Scientist: The target is an ATPase from unclassified Bacteroidota, possibly just one domain: MRKVAIPTVRGLLSSHFGGCEVFTIFNIEDNKVIGVEVLPTPEHLTGSYPNFLAAQKITDIIVGGVGRRAIEIFNQEGINVYTGAQVKLPKDIAEDFLADRLSLTGNSCDHEGNGGGPESHGEHQHHQH

The starting binder is a 67-residue minibinder: METEREKLERFLIRALLRQVAKFPYNNGGEALILYEGIIEAIDKMSDEELAEFAREQREYAKRKEQQ

Modelled complex:
């Protein structure tokens, strides 16, 4: 019932969604992988990758980093987006995902207002705020 | 930024996977083995060999479309 897509380049999770060469798709039933597909990416045009995946009827996508436009299309299509996966074999990602042990650190591109900078050492104060 | 070699690699991987998709059976092990095999073969090619192979694949695709 689930189709989990993993954008893949050179056999590993692509660190950014748009940099992949194929999608590795795991077909899952009863929390077990019942099939795997490796689909070449379509032409790289704005929105083409998420629209292609929606046409494949994927239910979930696991990525490292991903742009806002792709997230918007995934959300419109009801596709669950999991961000911040580590670069490793798609097979290992799928196993960890199904075992509920996949480490997900969030999307670096998801934060428009937070700044995302490292912690500052704020103990020495020159200015009130 | 994608290098010229990386562009050719992407083209060839996509082209070769489309050709093997015509097999009547494809399960998870076979799909992954074929993908890894293509990567391994491409990794052994020089930039010149890769470019020539990509040119041959484009010519093959054009001839197939004329049929």
């Amino acid at each position: 019932m689930r189709k989990v897509a993993i954008p893949t380049v050179r056999g590993l999770l692509s660190s950014h969604f748009g940099g992949c060469e194929v999608f590795t798709i795991f077909n899952i039933e009863d929390n077990k992988v019942i099939g795997v597909e490796v689909l070449p990416t379509p032409e790289h045009l704005t929105g083409s990758y998420p629209n292609f995946l929606a046409a494949q009827k994927i239910t979930d996508i696991i990525v490292g980093g991903v742009g806002r436009r792709a997230i918007e299309i995934f959300n419109q299509e009801g596709i669950n987006v999991y961000t911040g996966a580590q670069v490793k074999l798609p097979k290992d990602i799928a196993e960890d995902f199904l075992a509920d042990r996949l480490s997900l650190t969030g999307n670096s591109c998801d934060h428009e207002g937070n700044g995302g900078g490292p912690e500052s050492h704020g103990e020495h104060q020159h200015h009130q705020h | 930024m994608e290098t010229e070699r990386e562009k050719l690699e992407r083209f060839l991987i996509r082209a070769l996977l489309r050709q093997v998709a015509k097999f009547p059976y494809n399960n998870g092990g076979e799909a992954l083995i074929l993908y890894e095999g293509i990567i391994e073969a491409i990794d052994k090619m020089s930039d010149e060999e890769l470019a020539e192979f990509a040119r041959e694949q484009r010519e093959y695709a054009k001839r197939k479309e004329q049929q």

Where do they meet?

Colleague: Two binder helices cover target strands bearing V22, V38, P40 and the charged E21, along with R10 on a neighbouring loop. All structures and binding changes here are computed, not measured.

Scientist: Take R14N with Y35G. Binder R14 touches target P40 and T41. Y35 packs against T8, G11, E21, V22 and V38, and hydrogen-bonds to E21 and the R10–G11 backbone. Is this variant predicted to lose grip?

Colleague: Yes, its predicted grip loosens sharply, leaving no reliable pose. Losing such a well-connected ring is a plausible cause, though R14 changes too.

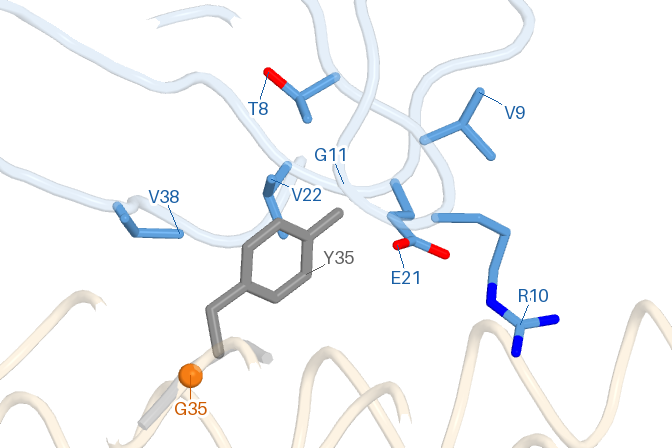
Y35G overlaid on the earlier pose, with the old side chain gray, the new residue orange, and target residues including E21, V22 and V38 blue. Only one of the repeated predictions is pictured each time, with dashes for its possible hydrogen bonds; the text counts only contacts that most of the models share.

Scientist: Binder E9 forms a salt bridge with target R10, while binder R10 hydrogen-bonds to the target's G19–C20 backbone. Would E9K with R10K be expected to raise or lower binding?

Colleague: Lower it greatly, the prediction says, with no dependable placement. K9 may repel the target arginine, and K10 offers fewer hydrogen-bond donors.

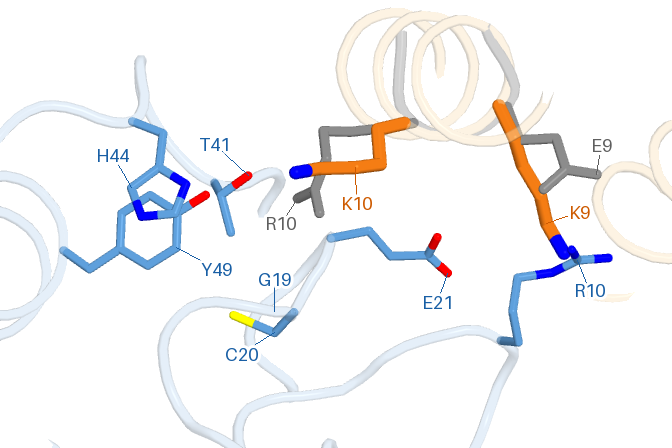
R10K and E9K overlaid on the earlier pose, near target R10, G19 and C20.

Scientist: Can I order E9P with D43E without losing predicted binding? Both original acids pair with target R10.

Colleague: No, expect a steep drop and an uncertain pose. D43E keeps its charge, so I suspect proline, which removes one and can disrupt the first helix.

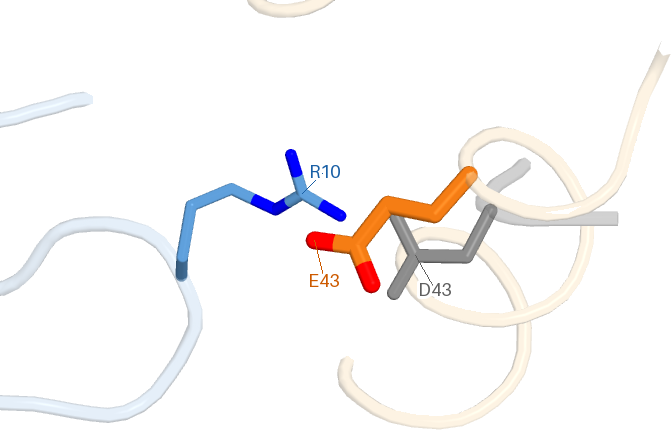
D43E overlaid on the earlier pose, beside target R10.

Scientist: Would R10M, G28L and D43L loosen the modelled grip? Binder R10 bonds to target backbone, G28 grazes V36, and D43 pairs with target R10.

Colleague: Yes, predicted grip weakens, and the pose is unresolved. Hydrophobic side chains cannot supply those polar links, which may explain it.

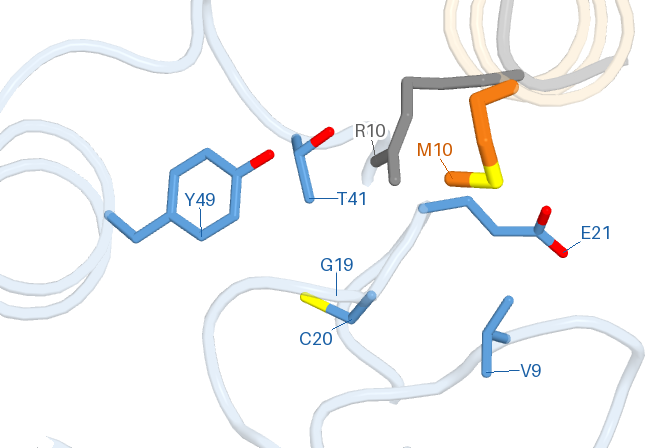
R10M overlaid on the earlier pose, near target G19, C20 and E21.

Scientist: Binder A31 brushes target V36 and V38, and I39 rests against target R10. Which way do A31F and I39T move predicted binding?

Colleague: Down, most likely. Without a trustworthy pose, I can only guess that the ring crowds the strand or threonine packs less well.

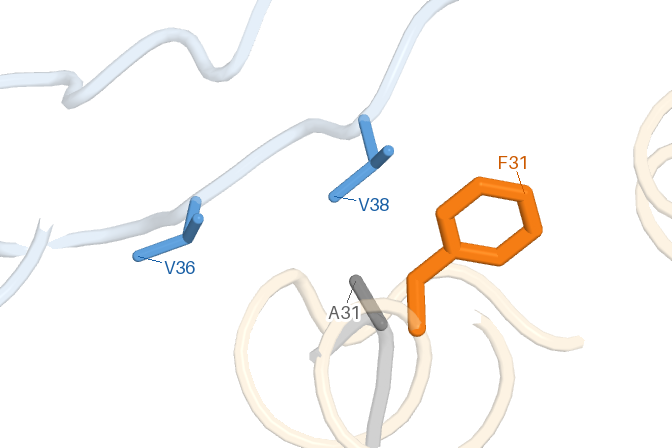
A31F overlaid on the earlier pose, beside target V36 and V38.

Scientist: Are E9V, Y35V and I39V safe to order together? E9 and I39 contact target R10, and Y35 reaches from that loop to V38.

Colleague: No, binding is expected to drop, and no clear pose emerges. Valine can reproduce neither the salt bridge nor tyrosine's reach and hydroxyl.

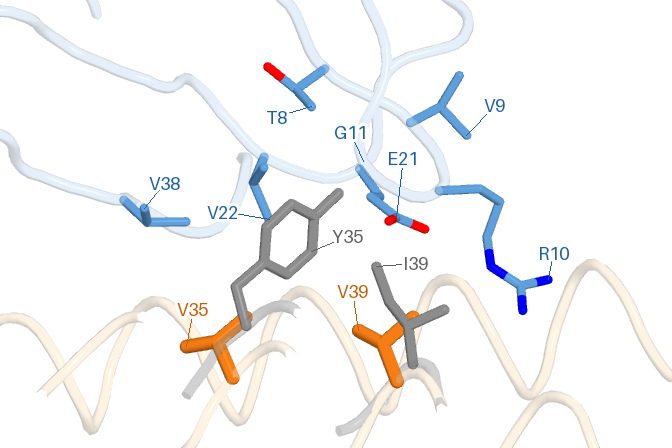
Y35V and I39V overlaid on the earlier pose, near target R10, E21 and V38.

Scientist: Would I13T, I39V and I42L be expected to lose grip? Binder I13 lies against target E21, I39 against target R10, and I42 has no lasting contact.

Colleague: No, predicted grip tightens, making this the baseline. T13 keeps the E21 contact and hydrogen-bonds to target R10. That arginine also bonds to V39's backbone, packs against V39 and E9, and grazes L42. Smaller side chains may let it settle in, though no substitution is tested alone.

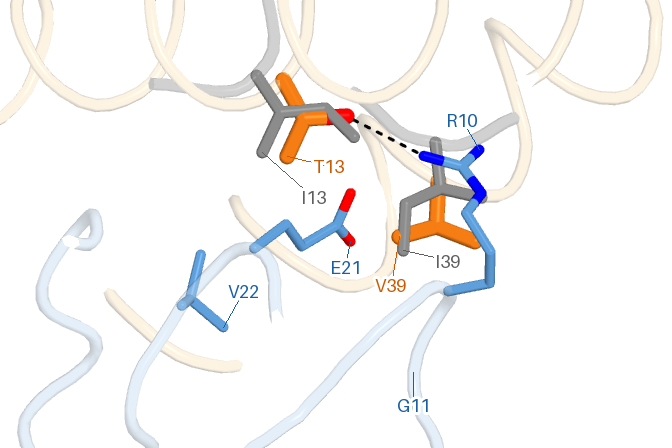
I39V and I13T near target R10 and E21.

Scientist: Would A31V with V39T be expected to raise or lower binding? A31 skims target V36 and V38, while V39 packs and bonds with target R10.

Colleague: Lower it, according to the prediction. V31 packs against V38, but target R10 loses its hydrogen bonds to binder positions 13 and 39. Both variants with T39 decline, hinting that this spot prefers a nonpolar side chain.

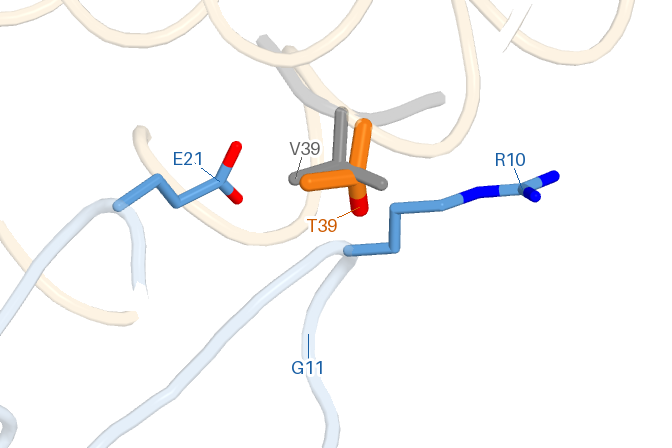
V39T near target R10, G11 and E21.

Scientist: Can I safely order L17M, G29E and A31K? L17 touches target P40, G29 has no stable contact, and A31 grazes V36 and V38.

Colleague: Yes, predicted binding improves, and all three join the baseline. M17 spans target V22, V38 and P40, while E29 brushes V36 and K31 brushes V38. Binder A21 and L32 gain packing on P40 and V38, although T13's hydrogen bond goes. Fuller coverage of this hydrophobic patch may explain the gain.

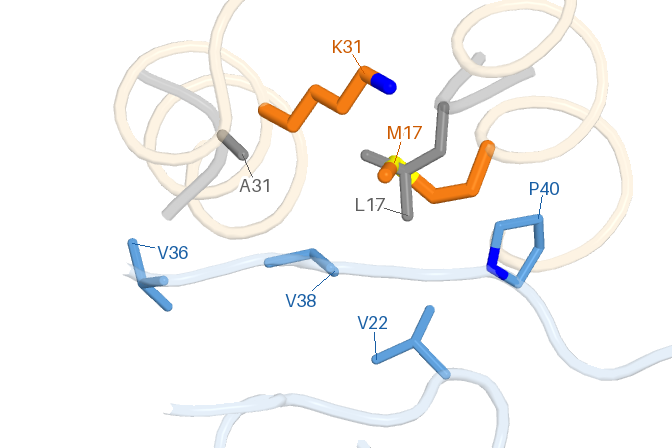
L17M and A31K near target V22, V36, V38 and P40.

Scientist: Binder E29 grazes target V36, and V39 packs and bonds with target R10. Is E29N with V39L predicted to lose grip?

Colleague: No, predicted grip stays about the same, so the baseline stands. N29 and L39 keep similar side-chain contacts. A new salt bridge from binder K31 to target E37 may offset the backbone hydrogen bonds lost at target R10.

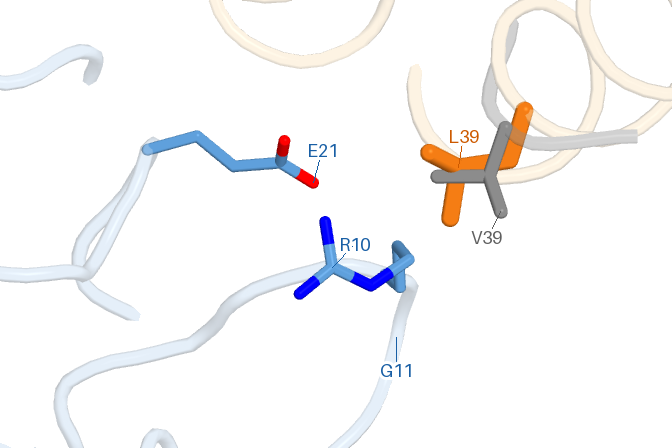
V39L near target R10, G11 and E21.

Scientist: Is M17F with L42R predicted to raise or lower binding? M17 covers target V22, V38 and P40, and L42 just reaches target R10.

Colleague: Lower it substantially, by the prediction. F17 loses V22, and R42 pairs with target E21 but sits close to target R10. Charge repulsion and a rigid ring's poorer fit could both contribute.

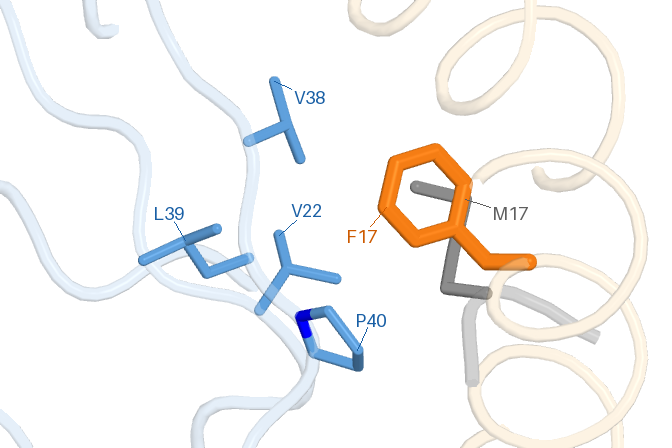
M17F near target V22, V38 and P40.

Scientist: Can I order E9I, R14M and G28A without worry? E9 pairs with target R10, R14 touches E21 and hydrogen-bonds to T41, and G28 skims V36 and E37.

Colleague: No, expect a large loss. I9 and M14 still pack, and A28 meets target E37, but the polar links at 9 and 14 vanish and M17 loses V38. A new salt bridge from binder D43 to target R10 apparently cannot compensate.

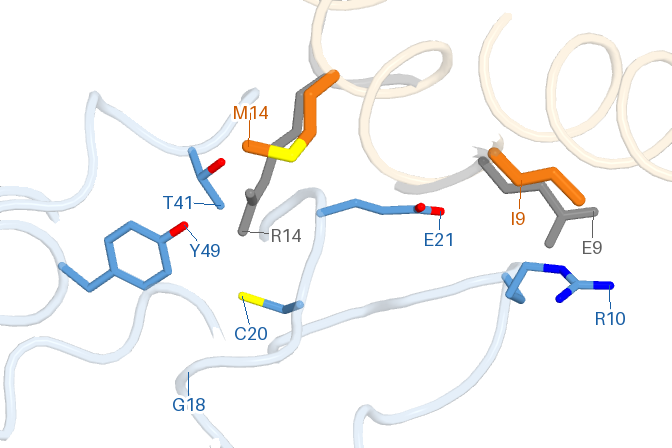
R14M and E9I near target R10, E21 and T41.

Scientist: Would R18V, Y35K and V39I loosen the modelled grip? R18 packs on target P40 and bonds to the T41–P42 backbone, Y35 bridges loop and strands, and V39 meets target R10.

Colleague: Yes, severely in the prediction, with no credible pose. Isoleucine already occupies 39 in the starting design, so I suspect the loss of R18's and Y35's hydrogen bonds and packing.

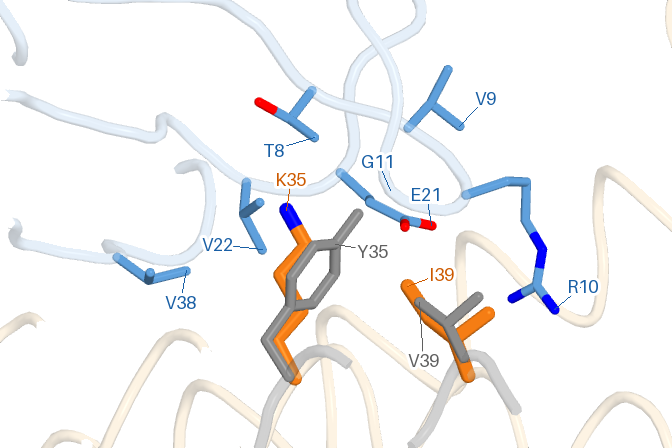
Y35K and V39I overlaid on the earlier pose, near target R10, E21 and V38.

Scientist: Binder R10 now rests against target E21, E29 grazes V36, and L32 covers V36 and V38. Which way do R10Q, E29S and L32I go?

Colleague: Toward weaker predicted binding. S29 and I32 keep those contacts, but Q10 packs against target V9 instead of E21. Removing a positive charge beside that acid may be the cost.

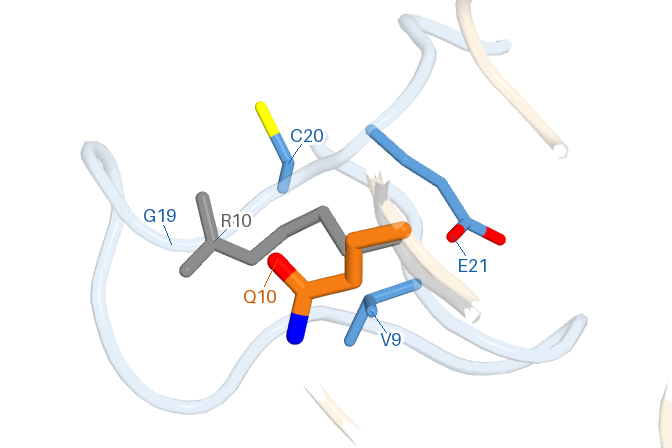
R10Q near target V9 and E21.

Scientist: Are R14Q, M17Y and Y35I safe to order? R14 contacts target E21 and T41, M17 the hydrophobic patch, and Y35 both loop and strands.

Colleague: No, predicted binding falls heavily and the placement becomes unreliable. Three well-connected residues change together, so I cannot single one out.

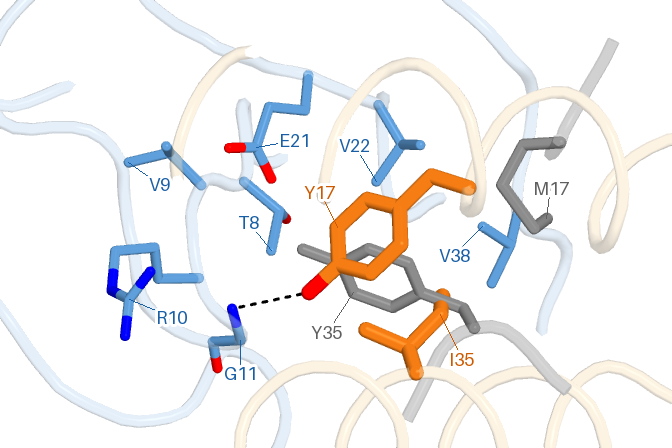
Y35I and M17Y near target R10, E21, V22 and V38.

Scientist: Would T13D, R14V and L42Q be expected to lose grip? T13 and R14 lie against target E21, R14 also bonds to T41, and L42 brushes target R10.

Colleague: Yes, predicted grip loosens greatly, without a convincing pose. Adding an acid and removing a base beside target E21 plausibly creates repulsion.

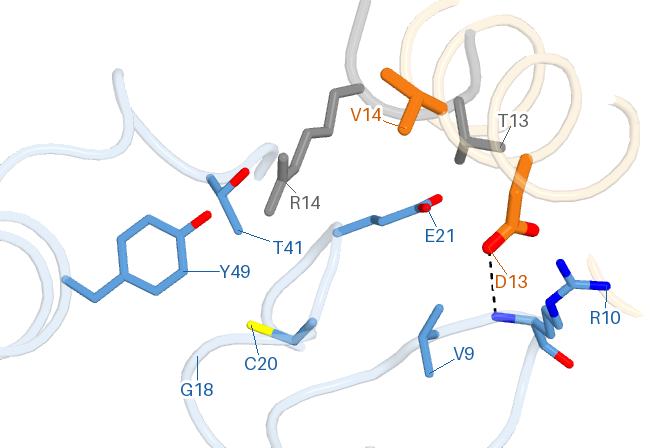
R14V and T13D near target R10, E21 and T41.

Scientist: Would R10E with L32I be expected to raise or lower binding? Binder R10 meets target E21, and L32 meets V36 and V38.

Colleague: Lower it sharply, the prediction suggests. I32 keeps its contacts, but E10 only skims target V9, G19, C20 and E21, and binder R14 leaves E21. Binder K31 and D43 gain salt bridges, yet the drop exceeds that of the variant with R10Q and L32I, consistent with E21 repelling an acid.

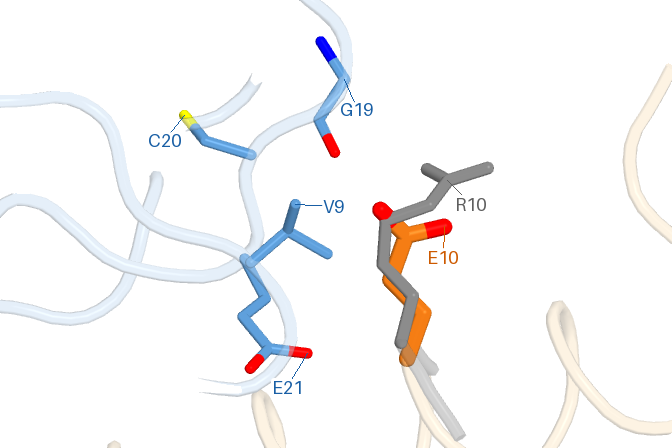
R10E near target V9, G19, C20 and E21.

Scientist: Can I order E4R with K22E without losing predicted binding? Neither binder residue touches the target consistently.

Colleague: Yes, predicted binding improves, so both enter the baseline. Neither new residue makes a lasting contact either. Binder E29 packs against target V36, while R14 loses its bond to T41. These contacts don't explain the gain.

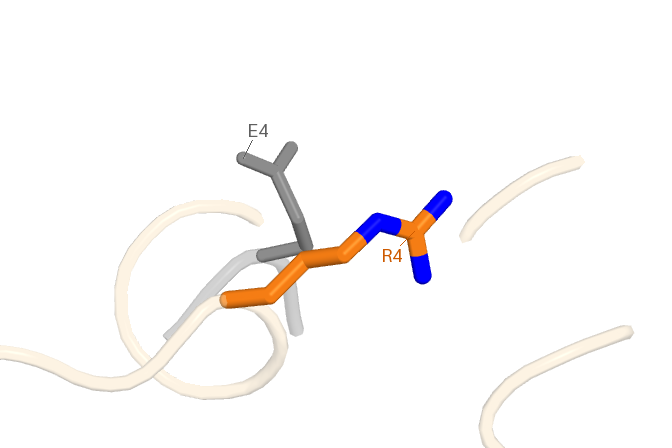
E4R, with no target residue close enough to draw.

Scientist: Which design comes out best overall?

Colleague: That one, carrying E4R, I13T, L17M, K22E, G29E, A31K, I39V and I42L. Its modelled interface is confident, and its predicted binding is far better than the start's: METRREKLERFLTRALMRQVAEFPYNNGEEKLILYEGIVEALDKMSDEELAEFAREQREYAKRKEQQ

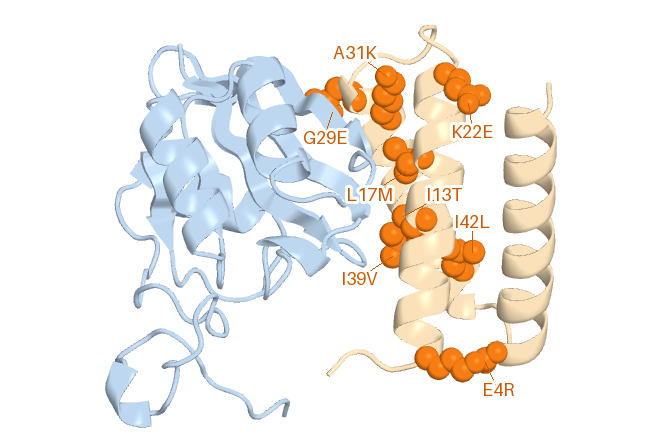
The final complex, with the target pale blue, the binder pale orange, and side chains that differ from the start as orange spheres.

Scientist: What does this target want from a binder?

Colleague: The predictions favor tyrosine at binder 35, combining broad packing with hydrogen bonds to target E21 and the R10–G11 backbone. Flexible M17, with L32 and A21, covers the hydrophobic patch of target V22, V36, V38 and P40. Binder R18 bonds to the T41–P42 backbone, while binder R10 and the small, neutral T13 sit against E21. Target R10 suits valine or leucine at 39 and nearby acids, with binder E2 supplying the final salt bridge.

They also favor keeping E9 and R14, since every variant replacing either declines, though neither holds a steady contact in the final model. They disfavor acids at 10 or 13, positive charge at 9 or 42, rings at 17, threonine at 39 and replacing Y35. Because substitutions always come in groups, these preferences remain inferences.